# Antibody variants against a Bacillaceae DUF1806 domain-containing protein

Target, DUF1806 domain-containing protein: MKPIIPNEIQEYLDQHANKDVYIHLETTTGAYNAHQNENSMTVVAFIRNAKFRYSLAKITGFGPFRVGLKMEEGWTYAEGLTDTTVDEQNRLILAGHHPDGKLAIALQISTVPFPS

Starting Fv, with heavy (HC) and light (LC) chains each numbered sequentially: VH: QVQLPESGPRLVKPSETLSLTCSVSGESISDDEHDWTWIRQHPGKGLEWIGNILDEPLIDYSPSLKTRLTISIDTSKNQFYLRLNSATAADTAVYYCARSTSAYNSKTGVKEGMDVWGQGTTVTVSS VL: DIVMTQSPLSLPVTPGEPASISCRSSQSLLTRIGNNLLDWYLQKPGQSPQLLIYLASTRASGVPDRFSGSGSGTYFTLKISRVEAEDVGVYYCMQSLQVPYTFGQGTKVEIK

The two are predicted to dock like this:
């Protein structure tokens, strides 16, 4: 993964507006679990392989960044994003981490369904 | 026809808050095409970008103003706002609101510039 | 911050003759997909700015075809093929590649 360059992300998002895409969005509470003990379960909430069609998208900030996707009914937001990659299937992957280096948030956008 | 009148006090005392409203008429502020921008122009000088907003978490601020600056939006009133705390004489300017293309069709409707501007409102910061 | 530098800063013109304004950016404005994120605005005396050109070369709606923009990367030009009296005012280039978005100093165009 590499540091986010906002305009590169914005161009990817714009090119996929008004098209069917598939989303993974994952959040975690790693900092809370570190305070309790090593055996506690990590609280994870995520959207998995959901079919989206957004009309607008925007990336804002100077690092960490925020991404918003405007749906027909409502918005999807992800904040705390610092790193990115585009995989061999042209899937956009955005991630942010807690201070301890554990994943805090991930947003992935794909033109095809994720495997599972 | 889209119009973007600015309103607010013309005179602000130093250390007080400069507050302006941009009222959007002729279209919805929450459309699928645009975001909303504040620009200012100091007396006899050029243009300075202040910031823009698409929705509450999607705001960019000029770094030089960020610590004093709040931009907000109220879709129910079809308005967006500028608030600049701790005003000084250096904040004396004409303030414009403007509309720009946020996103669009990826191949043909490339991002346009600021295609609609308000008429501008002069704010003087003076004791 | 990306610095935008215009030349000339003052441009006296004779109606009917061509005019040319240049704009230089401290960084390339060309994106990975081939867009140059540069606009041109005109501020006529006593008026708000108006968009003339976006994406370096695309005329905004309602802008006469005597206005044309060209250039790529770090160097851009606005041309007026035959200046008219209504073309007087201050011309600004602006980059929208990265925050903060920045304008050139302006070029004041006036009749000789």
């Amino acid at each position: 993964m590499k540091p986010i360059i906002p305009n590169e992300i914005q161009e990817y998002l714009d090119q996929h507006a008004n098209k069917d895409v598939y989303i993974h969005l994952e959040t975690t509470t790693g900092a809370y679990n570190a305070h309790q003990n090593e055996n506690s379960m990590t609280v994870v909430a995520f959207i998995r392989n959901a079919k989206f069609r957004y009309s607008l998208a925007k990336i804002t900030g100077f690092g960490p960044f925020r991404v918003g996707l405007k749906m027909e009914e409502g918005w999807t937001y992800a904040e705390g994003l610092t790193d990115t990659t585009v995989d061999e299937q042209n899937r956009l992957i955005l991630a942010g981490h807690h201070p301890d280096g554990k994943l805090a948030i991930a947003l992935q956008i794909s033109t095809v369904p994720f495997p599972s | 026809q889209v119009q973007l009148p600015e309103s607010g006090p013309r005179l602000v005392k130093p250390s007080e808050t400069l507050s302006l409203t941009c009222s959007v008429s002729g279209e919805s502020i929450s459309d699928d095409e645009h975001d909303w921008t504040w620009i200012r122009q100091h007396p006899g000088k050029g243009l300075e970008w202040i910031g823009n907003i698409l929705d509450e978490p999607l705001i960019d601020y000029s770094p030089s103003l960020k610590t004093r600056l709040t931009i907000s939006i109220d879709t129910s009133k079809n308005q967006f706002y500028l608030r600049l705390n701790s005003a000084t004489a250096a904040d004396t300017a004409v303030y414009y609101c403007a509309r720009s293309t946020s996103a669009y069709n990826s191949k043909t409707g490339v991002k346009e510039g600021m295609d609609v501007w308000g008429q501008g409102t002069t704010v003087t910061v003076s004791s | 911050d990306i610095v935008m530098t215009q030349s000339p800063l003052s441009l006296p013109v004779t109606p009917g003759e061509p005019a040319s304004i240049s704009c230089r950016s401290s960084q390339s404005l060309l994106t990975r997909i081939g867009n140059n994120l540069l606009d041109w605005y005109l501020q006529k005396p006593g008026q708000s700015p108006q968009l003339l050109i976006y994406l370096a070369s695309t005329r905004a709606s309602g802008v006469p075809d005597r206005f044309s923009g060209s250039g790529s990367g770090t160097y851009f030009t606005l041309k007026i093929s035959r200046v008219e009296a209504e073309d007087v005012g201050v011309y600004y280039c602006m980059q929208s590649l990265q925050v903060p978005y920045t304008f050139g100093q302006g070029t004041k165009v006036e009749i000789k």

All structures and binding changes here are computed predictions, not measurements.

## Variant 1

The HC Asp60Asn, HC Lys107Asp and LC Ile33Asn change is predicted to hurt binding greatly relative to the template, the best design so far. In the template, HC Asp60 hydrogen-bonds to the backbone of target Gly61, LC Ile33 rests on target Glu11, and HC Lys107 has no stable contact. The variant cannot be placed reliably, so the cause is unresolved.

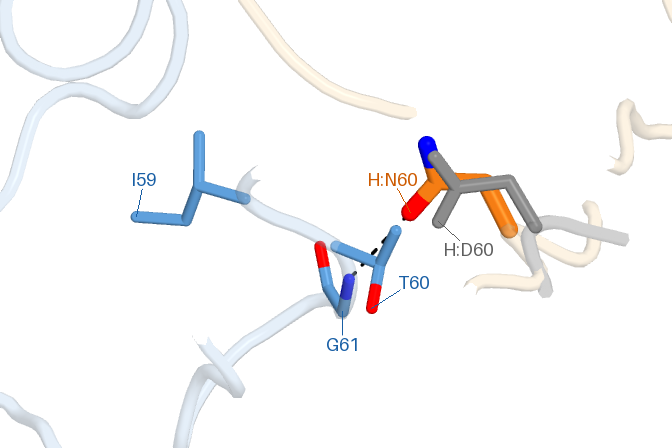
HC Asp60Asn, with the old side chain gray, the new one orange, and target Thr60 and Gly61 blue. These views use one predicted model apiece and draw its polar contacts as dashes; the text counts only contacts that most of the models share.

## Variant 2

Note on HC Leu58Ser and HC Ser106Gly: the pair sharply weakens predicted affinity. HC Leu58 lies across target strand residues Thr60, Gly68, Trp75 and Tyr77, while HC Ser106 makes no lasting contact. No dependable binding mode emerges, plausibly because a small, polar serine cannot cover that partly aromatic surface.

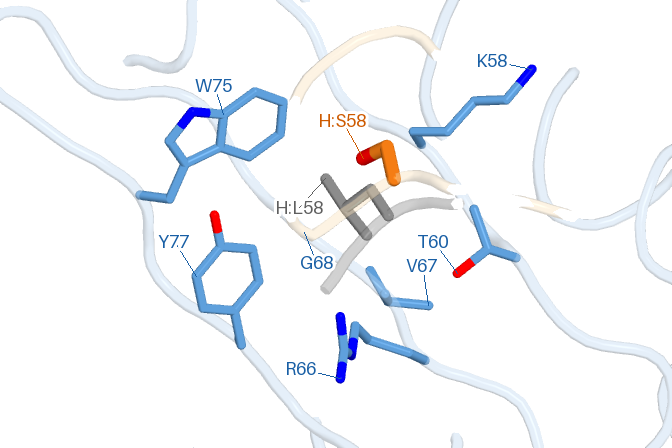
HC Leu58Ser with target Thr60, Gly68, Trp75 and Tyr77.

## Variant 3

The modelled affinity conferred by HC Leu58Arg, HC Ser102Phe and LC Leu37Gly trails the template's by far. The latter two positions only graze the target in the template. The variant's placement is uncertain, but burying a charge at HC 58 is a likely cost.

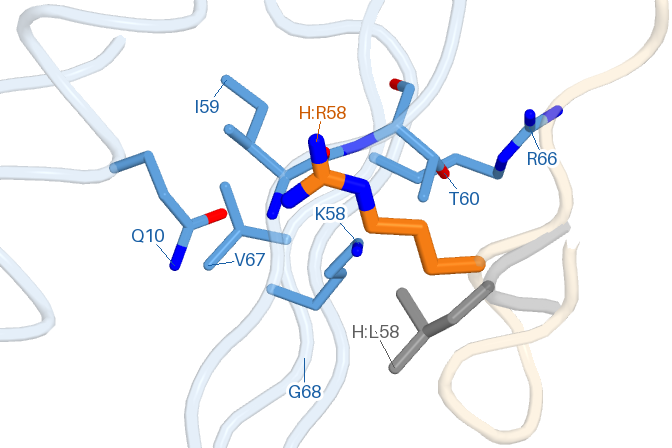
HC Leu58Arg, overlaid on the template's pose, with target Lys58, Thr60 and Arg66.

## Variant 4

The HC Asp35Leu, HC Ser102Glu and LC Leu97Phe change hurts computed binding badly. Leucine forfeits the HC 35 salt bridge to target Lys58, and LC Phe97 loses most of the packing against target Asn7. HC Glu102 meets target Leu56 and forms its own bridge to target Lys58, apparently without compensating.

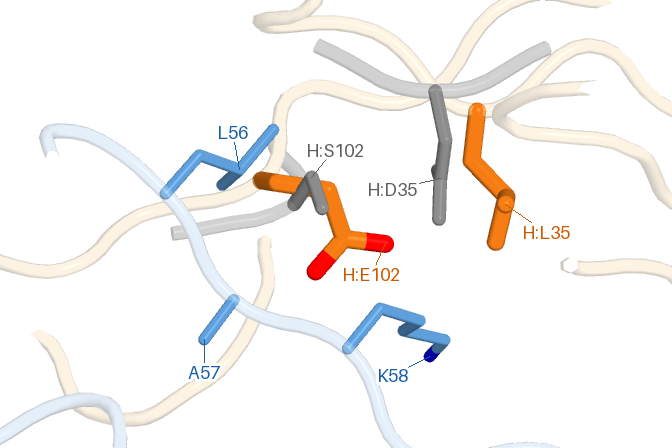
HC Ser102Glu and HC Asp35Leu with target Leu56 and Lys58.

## Variant 5

Note on HC Asp55Asn, HC Thr108Lys and HC Gly109Arg: the set improves predicted affinity and becomes the template. HC Asn55 keeps the hydrogen bond to target Tyr77, which evidently needs no charge, but stops packing against target Trp75. Elsewhere, HC Asp32 gains packing against target Lys70. HC 108 and 109 lack stable contacts before and after, so the contacts explain little of the gain.

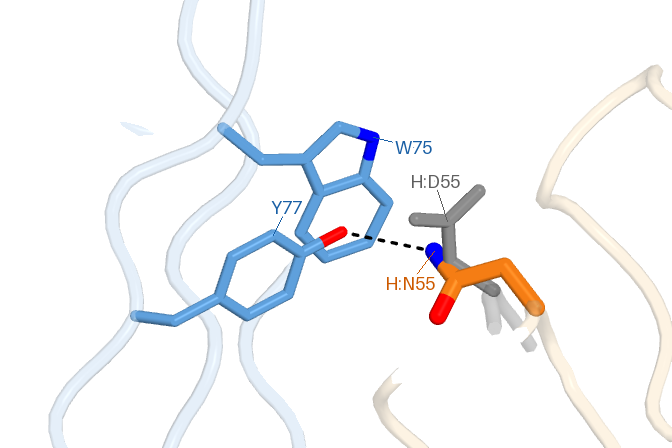
HC Asp55Asn with target Trp75 and Tyr77.

## Variant 6

The expected affinity with HC Asp32Ile and LC Leu37Thr falls far below the template's. HC Ile32 still touches target Lys70 and Trp75 and adds target Leu56, but the salt bridge to that lysine disappears. LC 37 loses a faint contact with target Asn7. Extra hydrophobic packing seems a poor substitute for a polar partner to the lysine.

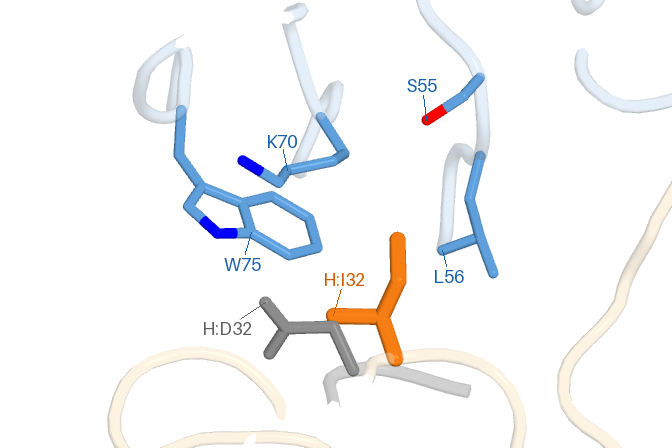
HC Asp32Ile with target Leu56, Lys70 and Trp75.

## Variant 7

The HC Pro57Trp, HC Thr101Asp and LC Ile33Leu change helps modelled binding and is carried forward. Like proline, HC Trp57 makes a backbone hydrogen bond to target Arg66 and lies against target Arg66 and Tyr77. LC Leu33 reaches target Gln15 as well as Glu11, while HC 101 still has no steady partner. The broad ring or the leucine's added contact could account for the gain.

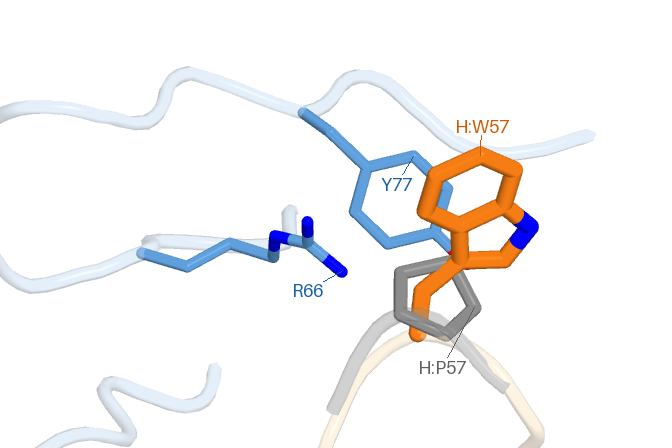
HC Pro57Trp with target Arg66 and Tyr77.

## Variant 8

Note on HC Trp57Phe, LC Thr31Phe and LC Arg32Ala: together they weaken computed affinity. HC Phe57 retains tryptophan's contacts, but the LC 31 hydrogen bond to target Glu11 and the LC 32 salt bridge to target Glu8 vanish. LC Leu33 also leaves target Glu11 and Gln15, and HC Leu54 leaves target Lys58. A loosened hold on the target helix is the likeliest cause.

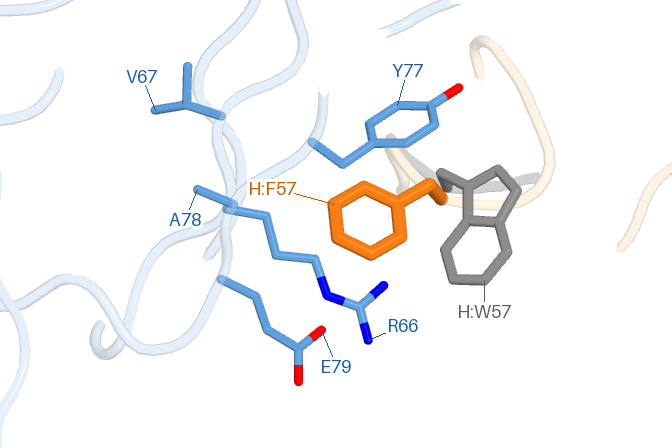
HC Trp57Phe with target Arg66 and Tyr77.

## Variant 9

The predicted affinity conferred by HC Asp35Glu, HC Leu54Phe and HC Asp60Asn trails the template's. HC Glu35 preserves the bridge to target Lys58, and HC Asn60 still engages target Thr60 and Gly61. HC Phe54 extends its packing from target Lys58 to Leu56 and Trp75. These contacts do not explain the decline.

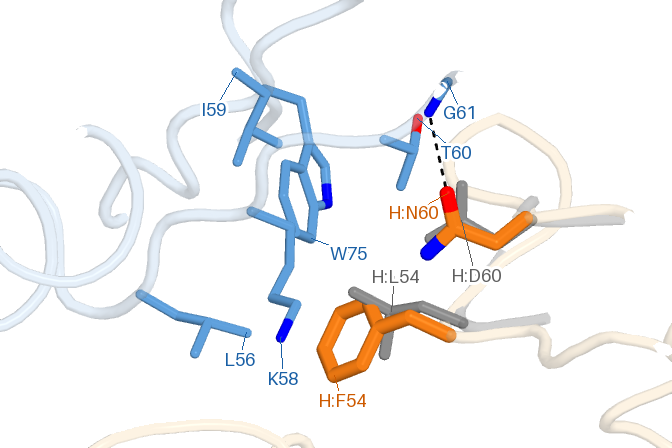
HC Leu54Phe and HC Asp60Asn with target Leu56, Lys58, Thr60, Gly61 and Trp75.

## Variant 10

The HC Leu58Pro, HC Tyr104Ala and LC Leu97Phe change is expected to hurt binding severely. It replaces the leucine spanning the target strands, a tyrosine against target Asp14 and a leucine against target Asn7. No convincing complex results. Proline may both shrink the HC 58 contact and distort CDR-H2, though its effect is not isolated.

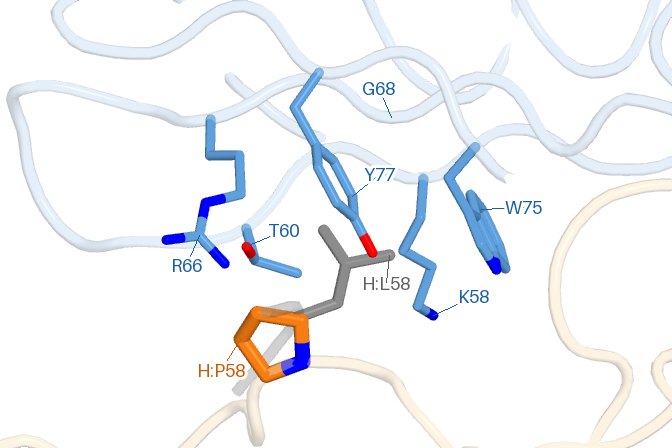
HC Leu58Pro with target Lys58, Thr60, Gly68, Trp75 and Tyr77.

## Variant 11

Note on HC Asp32Thr and HC Trp57Tyr: the pair improves modelled affinity and enters the template. HC Thr32 exchanges packing and a salt bridge for a hydrogen bond to target Lys70, suggesting that polarity suffices here. HC Tyr57 stops packing against target Arg66 but keeps the backbone bond to it and the contact with target Tyr77. HC Asp31 gains a backbone hydrogen bond to target Lys70, and HC Lys111 gains a salt bridge to target Asp14.

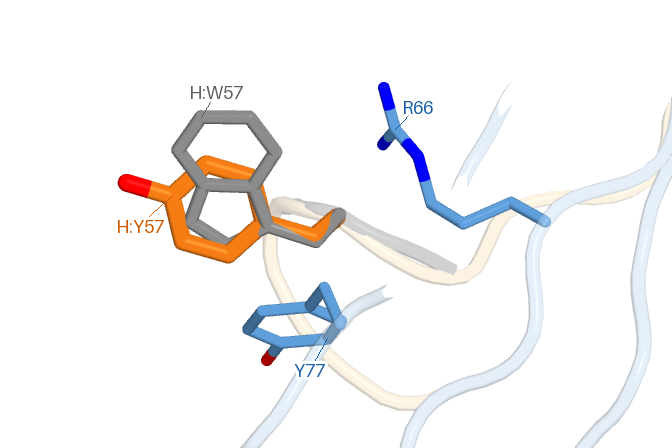
HC Trp57Tyr with target Arg66 and Tyr77.

## Variant 12

The computed affinity with HC Asn55Asp, HC Tyr57Pro and HC Arg109Gly, all returns to starting residues, lags far behind the template's. HC 55 and 57 keep their hydrogen bonds, and HC 109 still lacks a stable partner. HC Asp31 loses its bond to target Lys70, yet contacts appear with target Trp75, Glu11 and Phe62. The size of the drop is unexplained.

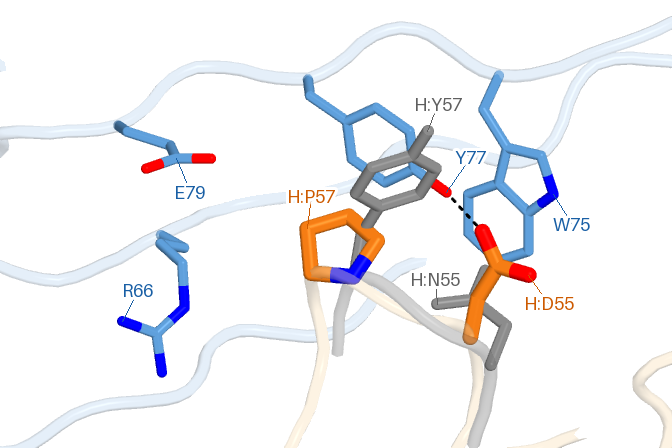
HC Tyr57Pro and HC Asn55Asp with target Arg66, Trp75 and Tyr77.

## Variant 13

The HC Asn55Asp, HC Tyr57Pro and LC Leu33Ile change greatly hurts predicted binding. The HC 55 and 57 hydrogen bonds persist, but LC Ile33 loses target Gln15 and a backbone bond to target Glu11. HC Asp31, Ala103 and Lys111 lose their interactions with target Lys70, Leu56 and Asp14, respectively. The two replacements shared with variant 12 are the main suspects, perhaps acting through loop positioning.

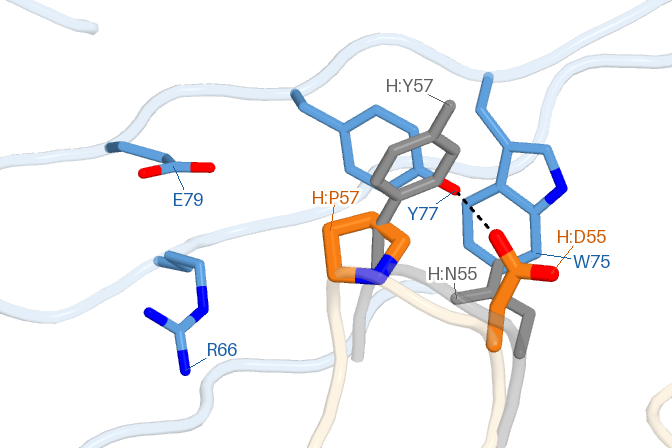
HC Tyr57Pro and HC Asn55Asp with target Arg66, Trp75, Tyr77 and Glu79.

## Variant 14

Note on HC Val110Lys and LC Arg32Ile: the pair leaves expected affinity about as is, and the template stands. LC Ile32 still rests on target Glu8, shedding both that salt bridge and a like charge near target Lys2, effects that may cancel. HC 110 remains without a steady contact. HC Lys111 loses its bridge to target Asp14 and approaches target Lys58, while LC Asn35 gains a hydrogen bond to target Glu11.

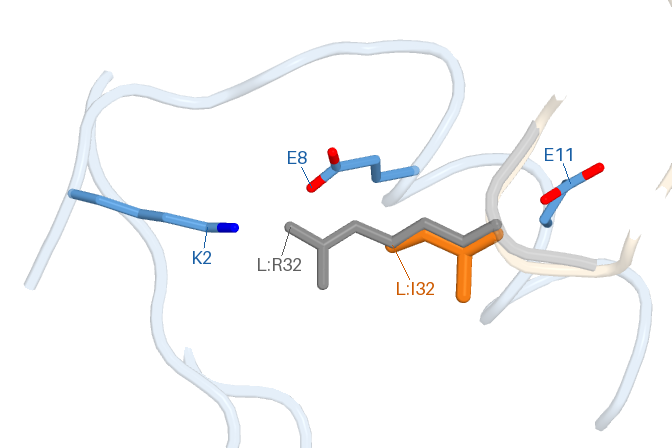
LC Arg32Ile with target Lys2, Glu8 and Glu11.

## Variant 15

The modelled affinity conferred by HC Tyr57Leu, HC Asp60Phe and HC Ser102Asn trails the template's widely. The set removes the ring against target Tyr77 and the side chain bonded to target Gly61, and alters a marginal contact with target Leu56. The complex is too uncertain to interpret, though phenylalanine cannot replace aspartate's hydrogen bond and may crowd the site.

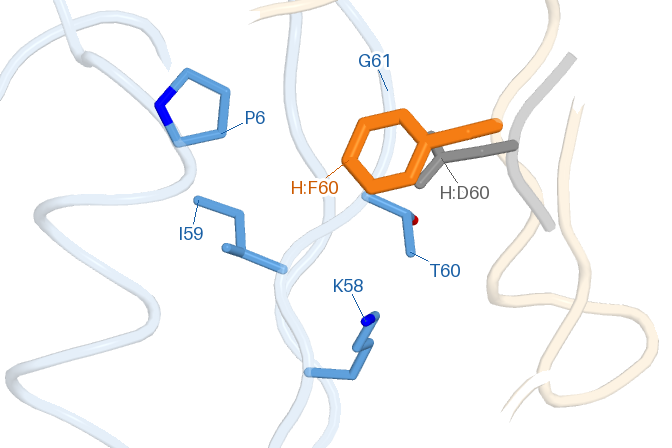
HC Asp60Phe with target Ile59, Thr60 and Gly61.

## What the target wants from a binder

The best design is variant 11, predicted to bind far better than the start. It carries HC Asp32Thr, Asp55Asn, Pro57Tyr, Thr101Asp, Thr108Lys and Gly109Arg, plus LC Ile33Leu.

Final sequence: VH: QVQLPESGPRLVKPSETLSLTCSVSGESISDTEHDWTWIRQHPGKGLEWIGNILNEYLIDYSPSLKTRLTISIDTSKNQFYLRLNSATAADTAVYYCARSDSAYNSKKRVKEGMDVWGQGTTVTVSS VL: DIVMTQSPLSLPVTPGEPASISCRSSQSLLTRLGNNLLDWYLQKPGQSPQLLIYLASTRASGVPDRFSGSGSGTYFTLKISRVEAEDVGVYYCMQSLQVPYTFGQGTKVEIK

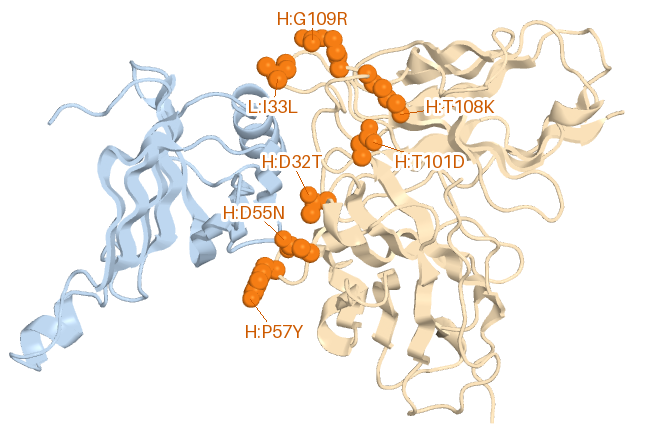
The final complex, with the target pale blue, the binder pale orange and side chains that differ from the start as orange spheres.

Replacements always come in groups, so preferences at single positions are inferences. On the target strands, the predictions favor leucine at HC 58, flanked by neutral asparagine at HC 55 and an aromatic ring at HC 57. They also favor polar partners around this patch: HC Thr32 for target Lys70, HC Asp35 for target Lys58 and HC Asp60 for the backbone of target Gly61. Along the target helix, they favor a hydrogen-bonding threonine at LC 31 and leucine at LC 33, while the charge at LC 32 appears dispensable.

The predictions disfavor serine, arginine or proline at HC 58, restoring HC Asp55 and Pro57 together, and hydrophobic replacements for the polar partners at HC 32, 35 and 60 or LC 31.